# Side-chain preferences of a minibinder against ribosomal-protein-serine acetyltransferase

The target was ribosomal-protein-serine acetyltransferase from Bacillales.

Target sequence: MFTYPIDRDTSLELLQYKHAEALFYLTDTGRSYLGKWLPWVEYTKTIADTRAFIQSTLQDFAGQFGMTVVVLYRGAVAGVVAFHAFDWINMKTSIGYWLGEQYQGKGLITKAVKVLIDYAFGELRLNRIVIQAAEDNVKSWAIPERLGFTYEGTQRQNERIGNRWVDHRTYALLKEDWQPLTST

Starting minibinder sequence: MTYKLRVLSNKRALLKFQIVGKTGIDDPEHISLFNRAFEAARKGDEKELEKLVKILEKKVEELK

All structures and binding outcomes described here were computed, and none was measured.

## The first helix and the adjoining loop

Round 1 made the swap F17I in the binder's first helix, and it ranked far worse than the starting baseline. F17 had rested against target H84, whereas the variant could not be placed reliably. Isoleucine may have been a poor substitute for a flat ring beside histidine.

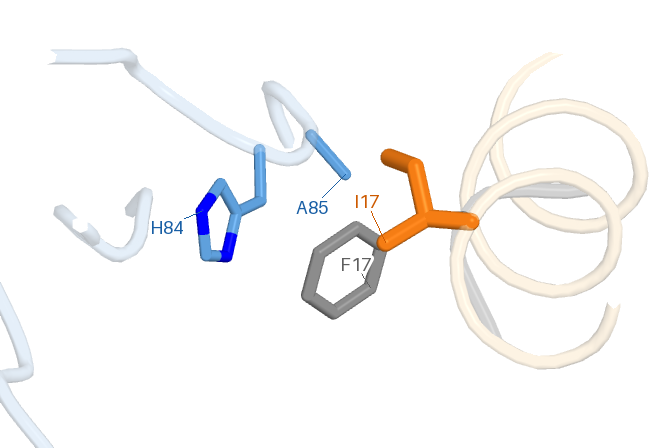
F17I overlaid on the earlier pose near target H84 and A85, with the old side chain gray, the new one orange and target residues blue. In every panel, a dashed line is a polar contact in that particular model; some don't hold up in repeat predictions, and the text doesn't count them.

With A13I in round 2, predicted affinity was far lower. The alanine had lain against target F65, and no dependable binding mode emerged without it, suggesting little room for a branched side chain.

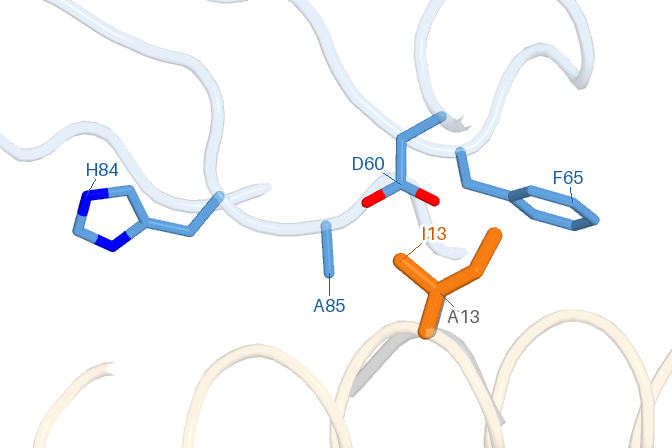
A13I overlaid on the earlier pose, with target D60, F65, H84 and A85.

Round 3 combined I25W/N35T and ranked far lower. Loop residue I25 had nestled against target A52, F53 and S56, while N35, in the second helix, grazed target Q59. Tryptophan was perhaps too bulky, but the variant's placement was uncertain and neither swap was tested alone.

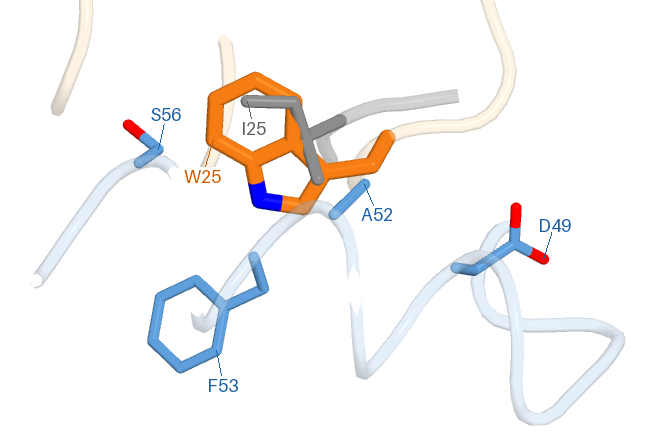
I25W with target D49, A52, F53 and S56.

G21W/K64R, in round 4, was expected to enhance affinity and became the baseline. W21 kept glycine's backbone hydrogen bond to target W40, lay against target L38, P39 and W40, and hydrogen-bonded to target E159. Binder K22 lost its contact with P39 and its salt bridge to E159. The indole's broad surface and NH donor plausibly outweighed those losses, since neither terminal residue, K64 or R64, made steady contact, although the swaps were not separated.

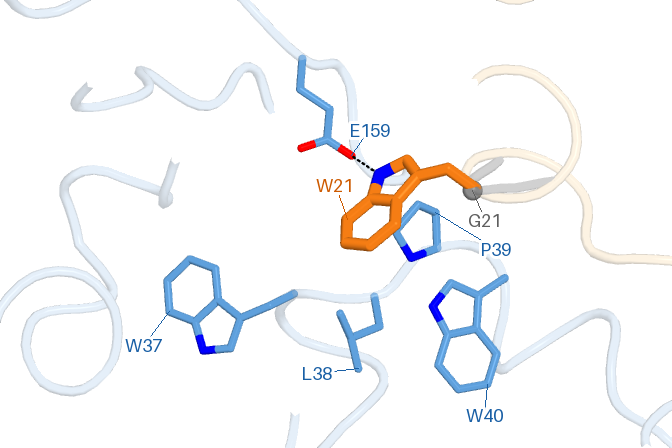
G21W with target W37, L38, P39, W40 and E159.

Round 5 introduced V20S/N35V, which ranked far worse than this baseline. The valine at binder position 20 had met target F53, and binder N35 had only brushed target Q59. No convincing complex was obtained, possibly because a small polar serine served the aromatic ring poorly.

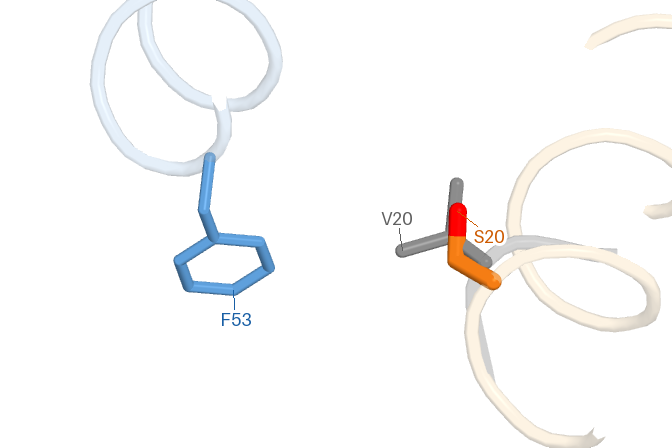
V20S overlaid on the earlier pose, with target F53.

The F17V/R64D variant of round 6 was expected to be a far weaker binder. It removed the ring beside target H84, reversed the charge of a terminal side chain with no steady partner, and had no reliable placement. The resemblance to F17I pointed to position 17.

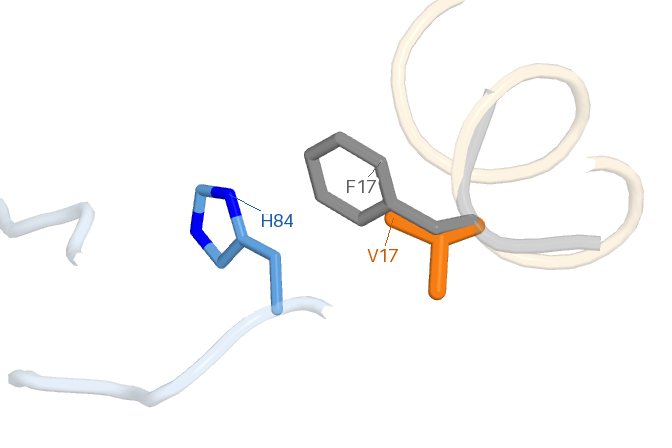
F17V overlaid on the earlier pose, with target H84.

In round 7, K16Y ranked far lower. This first-helix lysine had hydrogen-bonded to target S56 and lain along target D60, forming a salt bridge. Tyrosine could not supply the positive charge, a likely reason that the complex was left ill-defined.

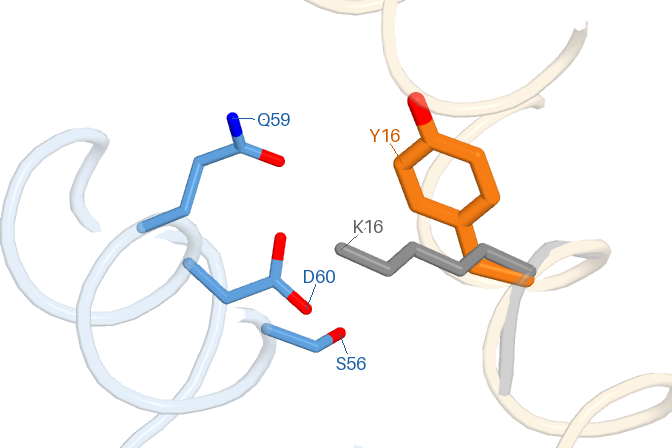
K16Y overlaid on the earlier pose, with target S56, Q59 and D60.

Round 8 paired I25A/F38Y, and predicted affinity was much lower. Binder I25 had covered target A52 and F53, and F38, in the second helix, had leaned on target Q59 and F65. Without a trustworthy structure, the loss of nonpolar bulk could not be distinguished from the effect of an added hydroxyl.

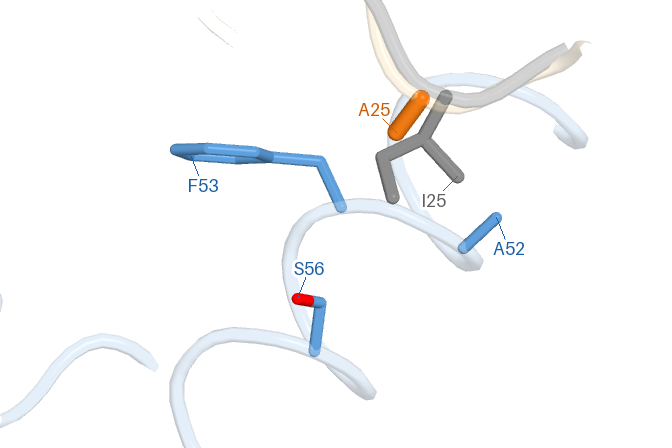
I25A overlaid on the earlier pose, with target A52, F53 and S56.

## Around target D60, F65 and D87

S9Y, in the first helix, ranked worse in round 9. Serine had touched target F65, while tyrosine instead hydrogen-bonded to the backbone of target G63. Binder R12 lost its salt bridge to target D60, and binder K16 its close fit against that residue, so the new bond apparently came at its neighbours' expense.

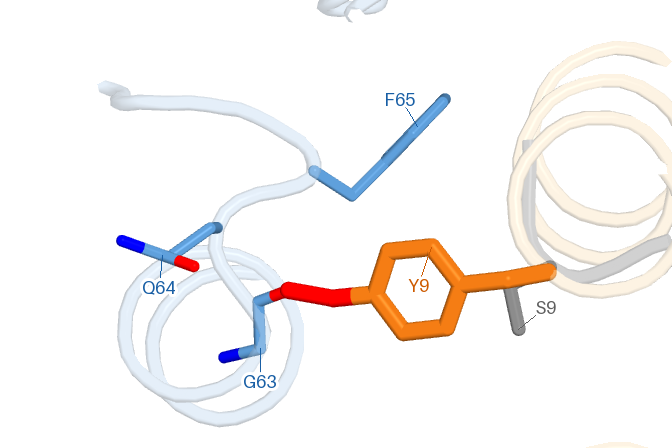
S9Y with target G63, Q64 and F65.

Round 10 tested K16S/T23I, which was expected to reduce affinity greatly. Binder T23 had scarcely reached target Y43, making the removal of the lysine that engaged target S56 and D60 the likelier cause. The variant's binding mode remained unresolved.

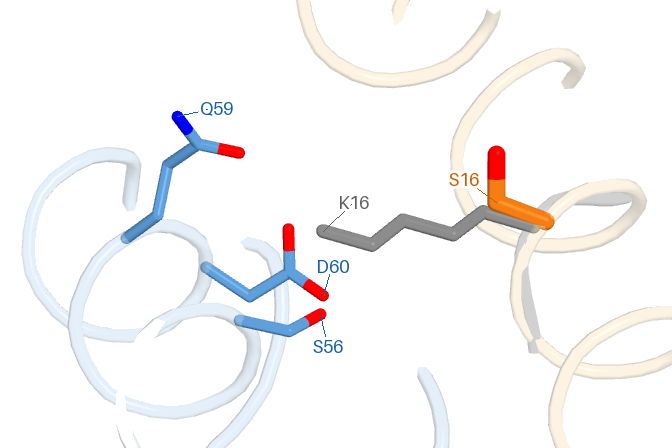
K16S overlaid on the earlier pose, with target S56, Q59 and D60.

N10L/F17M followed in round 11 and ranked far worse. Leucine could not reproduce the hydrogen bond from binder N10 to target D87, and methionine offered target H84 no ring. Either change might have explained the absence of a credible complex.

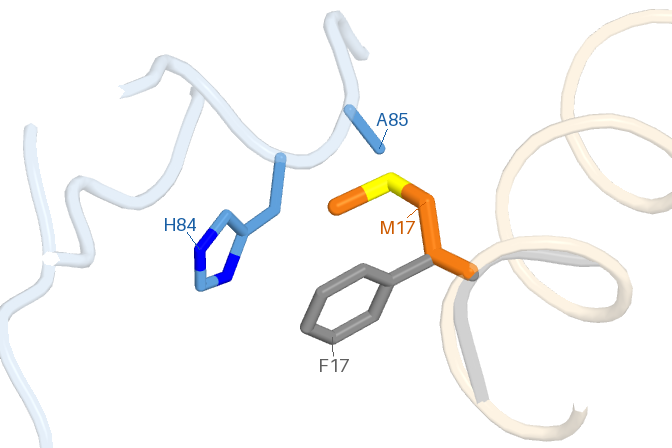
F17M overlaid on the earlier pose, with target H84 and A85.

In round 12, S9R gave far higher predicted affinity and was carried into the baseline. Arginine lay against target F65, as serine had, and binder K16 gained a hydrogen bond to the backbone of target S56. A long, flexible cation may have suited the aromatic face better than serine or tyrosine, though these modest changes did not fully explain so large a gain.

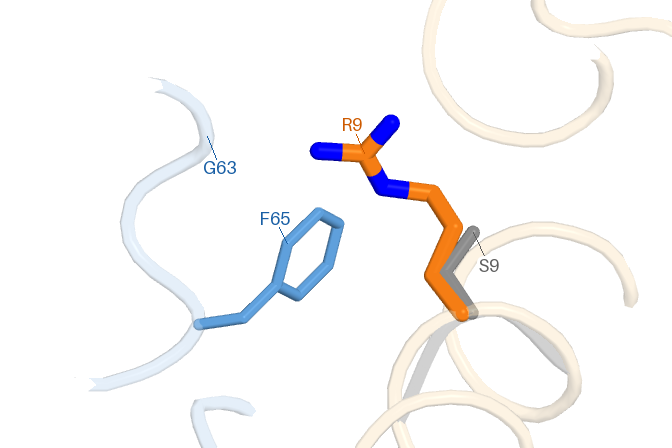
S9R with target G63 and F65.

Round 13 brought K16M/R64Q, which ranked far lower. Binder K16 had bonded to target S56 and D60, and in this baseline the backbone of binder R64 hydrogen-bonded to target R160. The variant could not be positioned with confidence. Methionine approximates lysine's shape without its charge, so the result, like those with tyrosine and serine, suggested a need for the ammonium group.

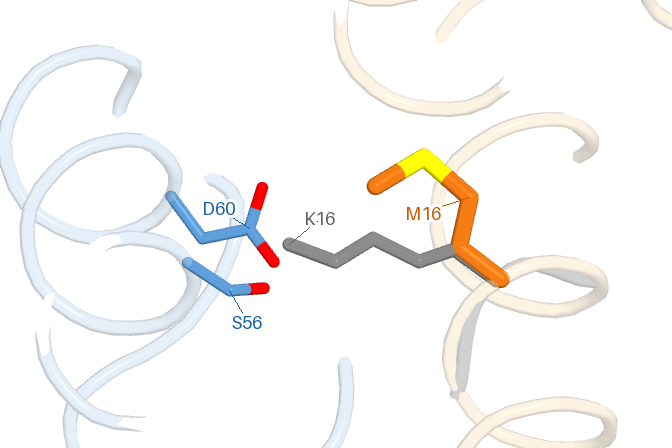
K16M overlaid on the earlier pose, with target S56 and D60.

R9I/N10H, in round 14, was expected to be a weaker binder. Both positions kept their respective partners, target F65 and D87, but histidine hydrogen-bonded to the backbone of target F86 where asparagine had bonded to D87. Binder Y3 also lost contact with target I89. These shifts, or the missing arginine, could have accounted for the decline.

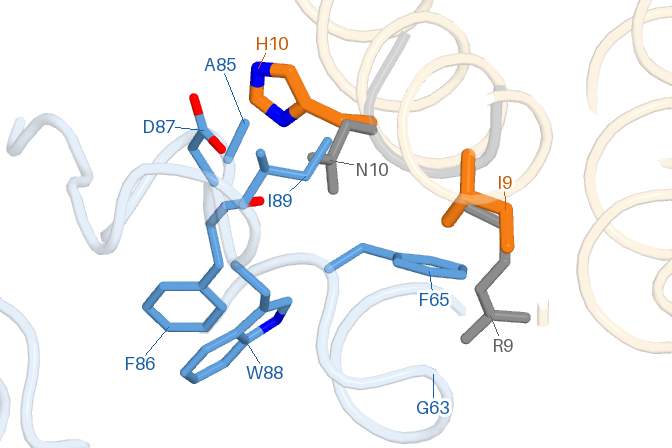
R9I/N10H with target G63, F65, A85, F86, D87, W88 and I89.

Round 15 applied R12F/L14E to the first helix; it ranked better and became the baseline. F12 gave up arginine's salt bridge to target D60 but stayed against target F65, while position 14 only skimmed target A85 before and after. Binder R9 gained a hydrogen bond to the backbone of target G63, binder F38 reached D60, and binder K16 lost its bond to the backbone of target S56. Pairing two aromatic rings was a plausible benefit, but neither swap could be credited alone.

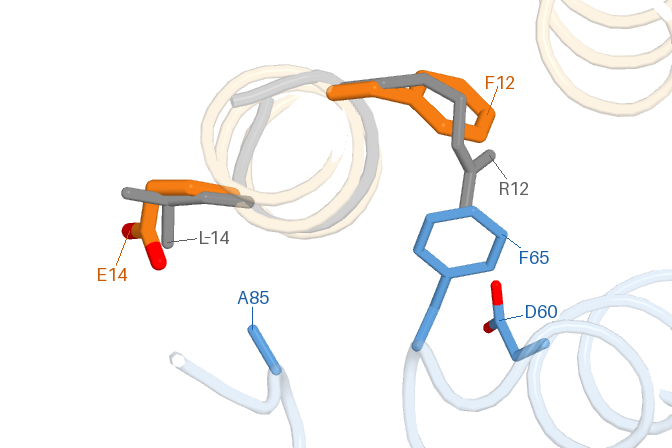
R12F/L14E with target D60, F65 and A85.

## Near target Y43, D49 and H84

The loop swaps G24I/D26M of round 16 were expected to reduce affinity. Methionine removed a negative charge near target D49 and settled against that residue and target Y43. Isoleucine, however, lost glycine's light contacts with target W40 and Y43. The contacts did not clearly explain the outcome; the loop may have depended on glycine's backbone freedom.

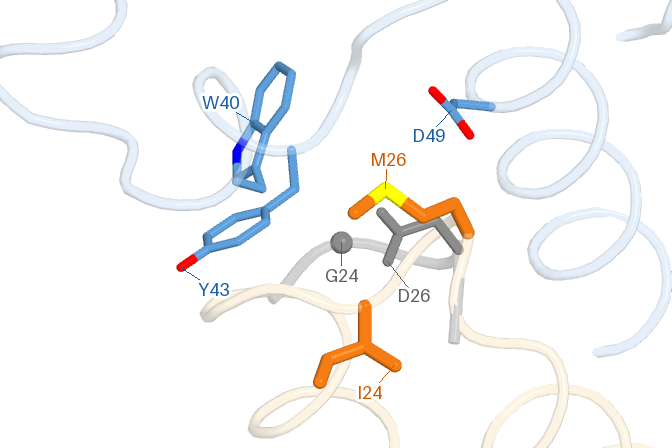
G24I/D26M with target W40, Y43 and D49.

In round 17, F17T/A41M ranked lower. Threonine still met target H84, and M41, in the second helix, pressed against target F65, which alanine had hardly reached. Binder T23 gained contact with target Y43, but binder F38 left target D60, and binder E14 came near the like-charged target D87. The lost ring probably contributed, although the drop was smaller than with the other swaps at position 17.

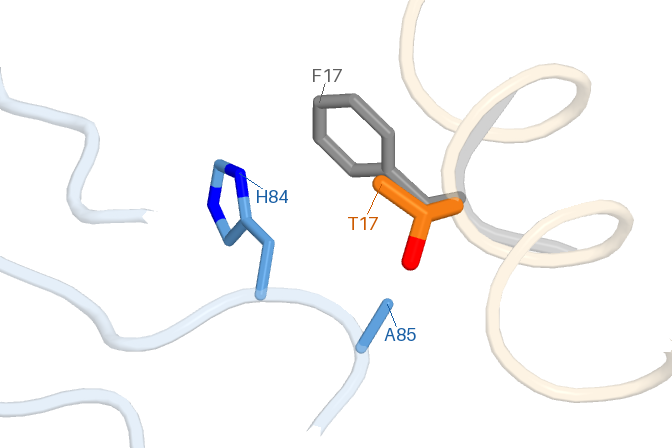
F17T with target H84 and A85.

## The interface as a whole

The best design was that of round 15, carrying S9R/R12F/L14E/G21W/K64R. It ranked far better than the start, and its interface was predicted with confidence.

Final sequence: MTYKLRVLRNKFAELKFQIVWKTGIDDPEHISLFNRAFEAARKGDEKELEKLVKILEKKVEELR

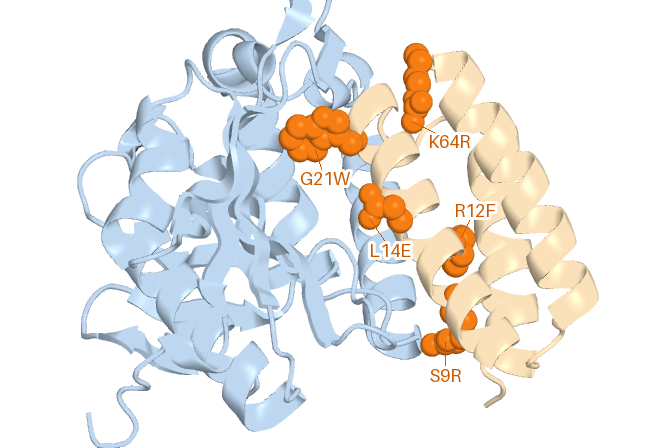
The final complex, with the target pale blue, the binder pale orange and side chains that differ from the start as orange spheres.

The predictions favored an interface carried mainly by the binder's first helix. Around target F65, they preferred arginine at 9, a small alanine at 13 and, on evidence from paired swaps, phenylalanines at 12 and 38. They favored lysine at 16 for target S56 and D60, and phenylalanine at 17 for target H84. Paired swaps also supported asparagine at 10 for target D87, tryptophan at 21 for target L38, P39, W40 and E159, and medium-sized aliphatic residues at 20 and 25 for target F53. Binder Y3, R6 and V7 contacted target I89 but were never varied.

The predictions disfavored tyrosine at 9, branched bulk at 13, uncharged residues at 16 and nonaromatic residues at 17. Variants with serine at 20, alanine or tryptophan at 25, or hydrophobic replacements at both 24 and 26 also ranked lower.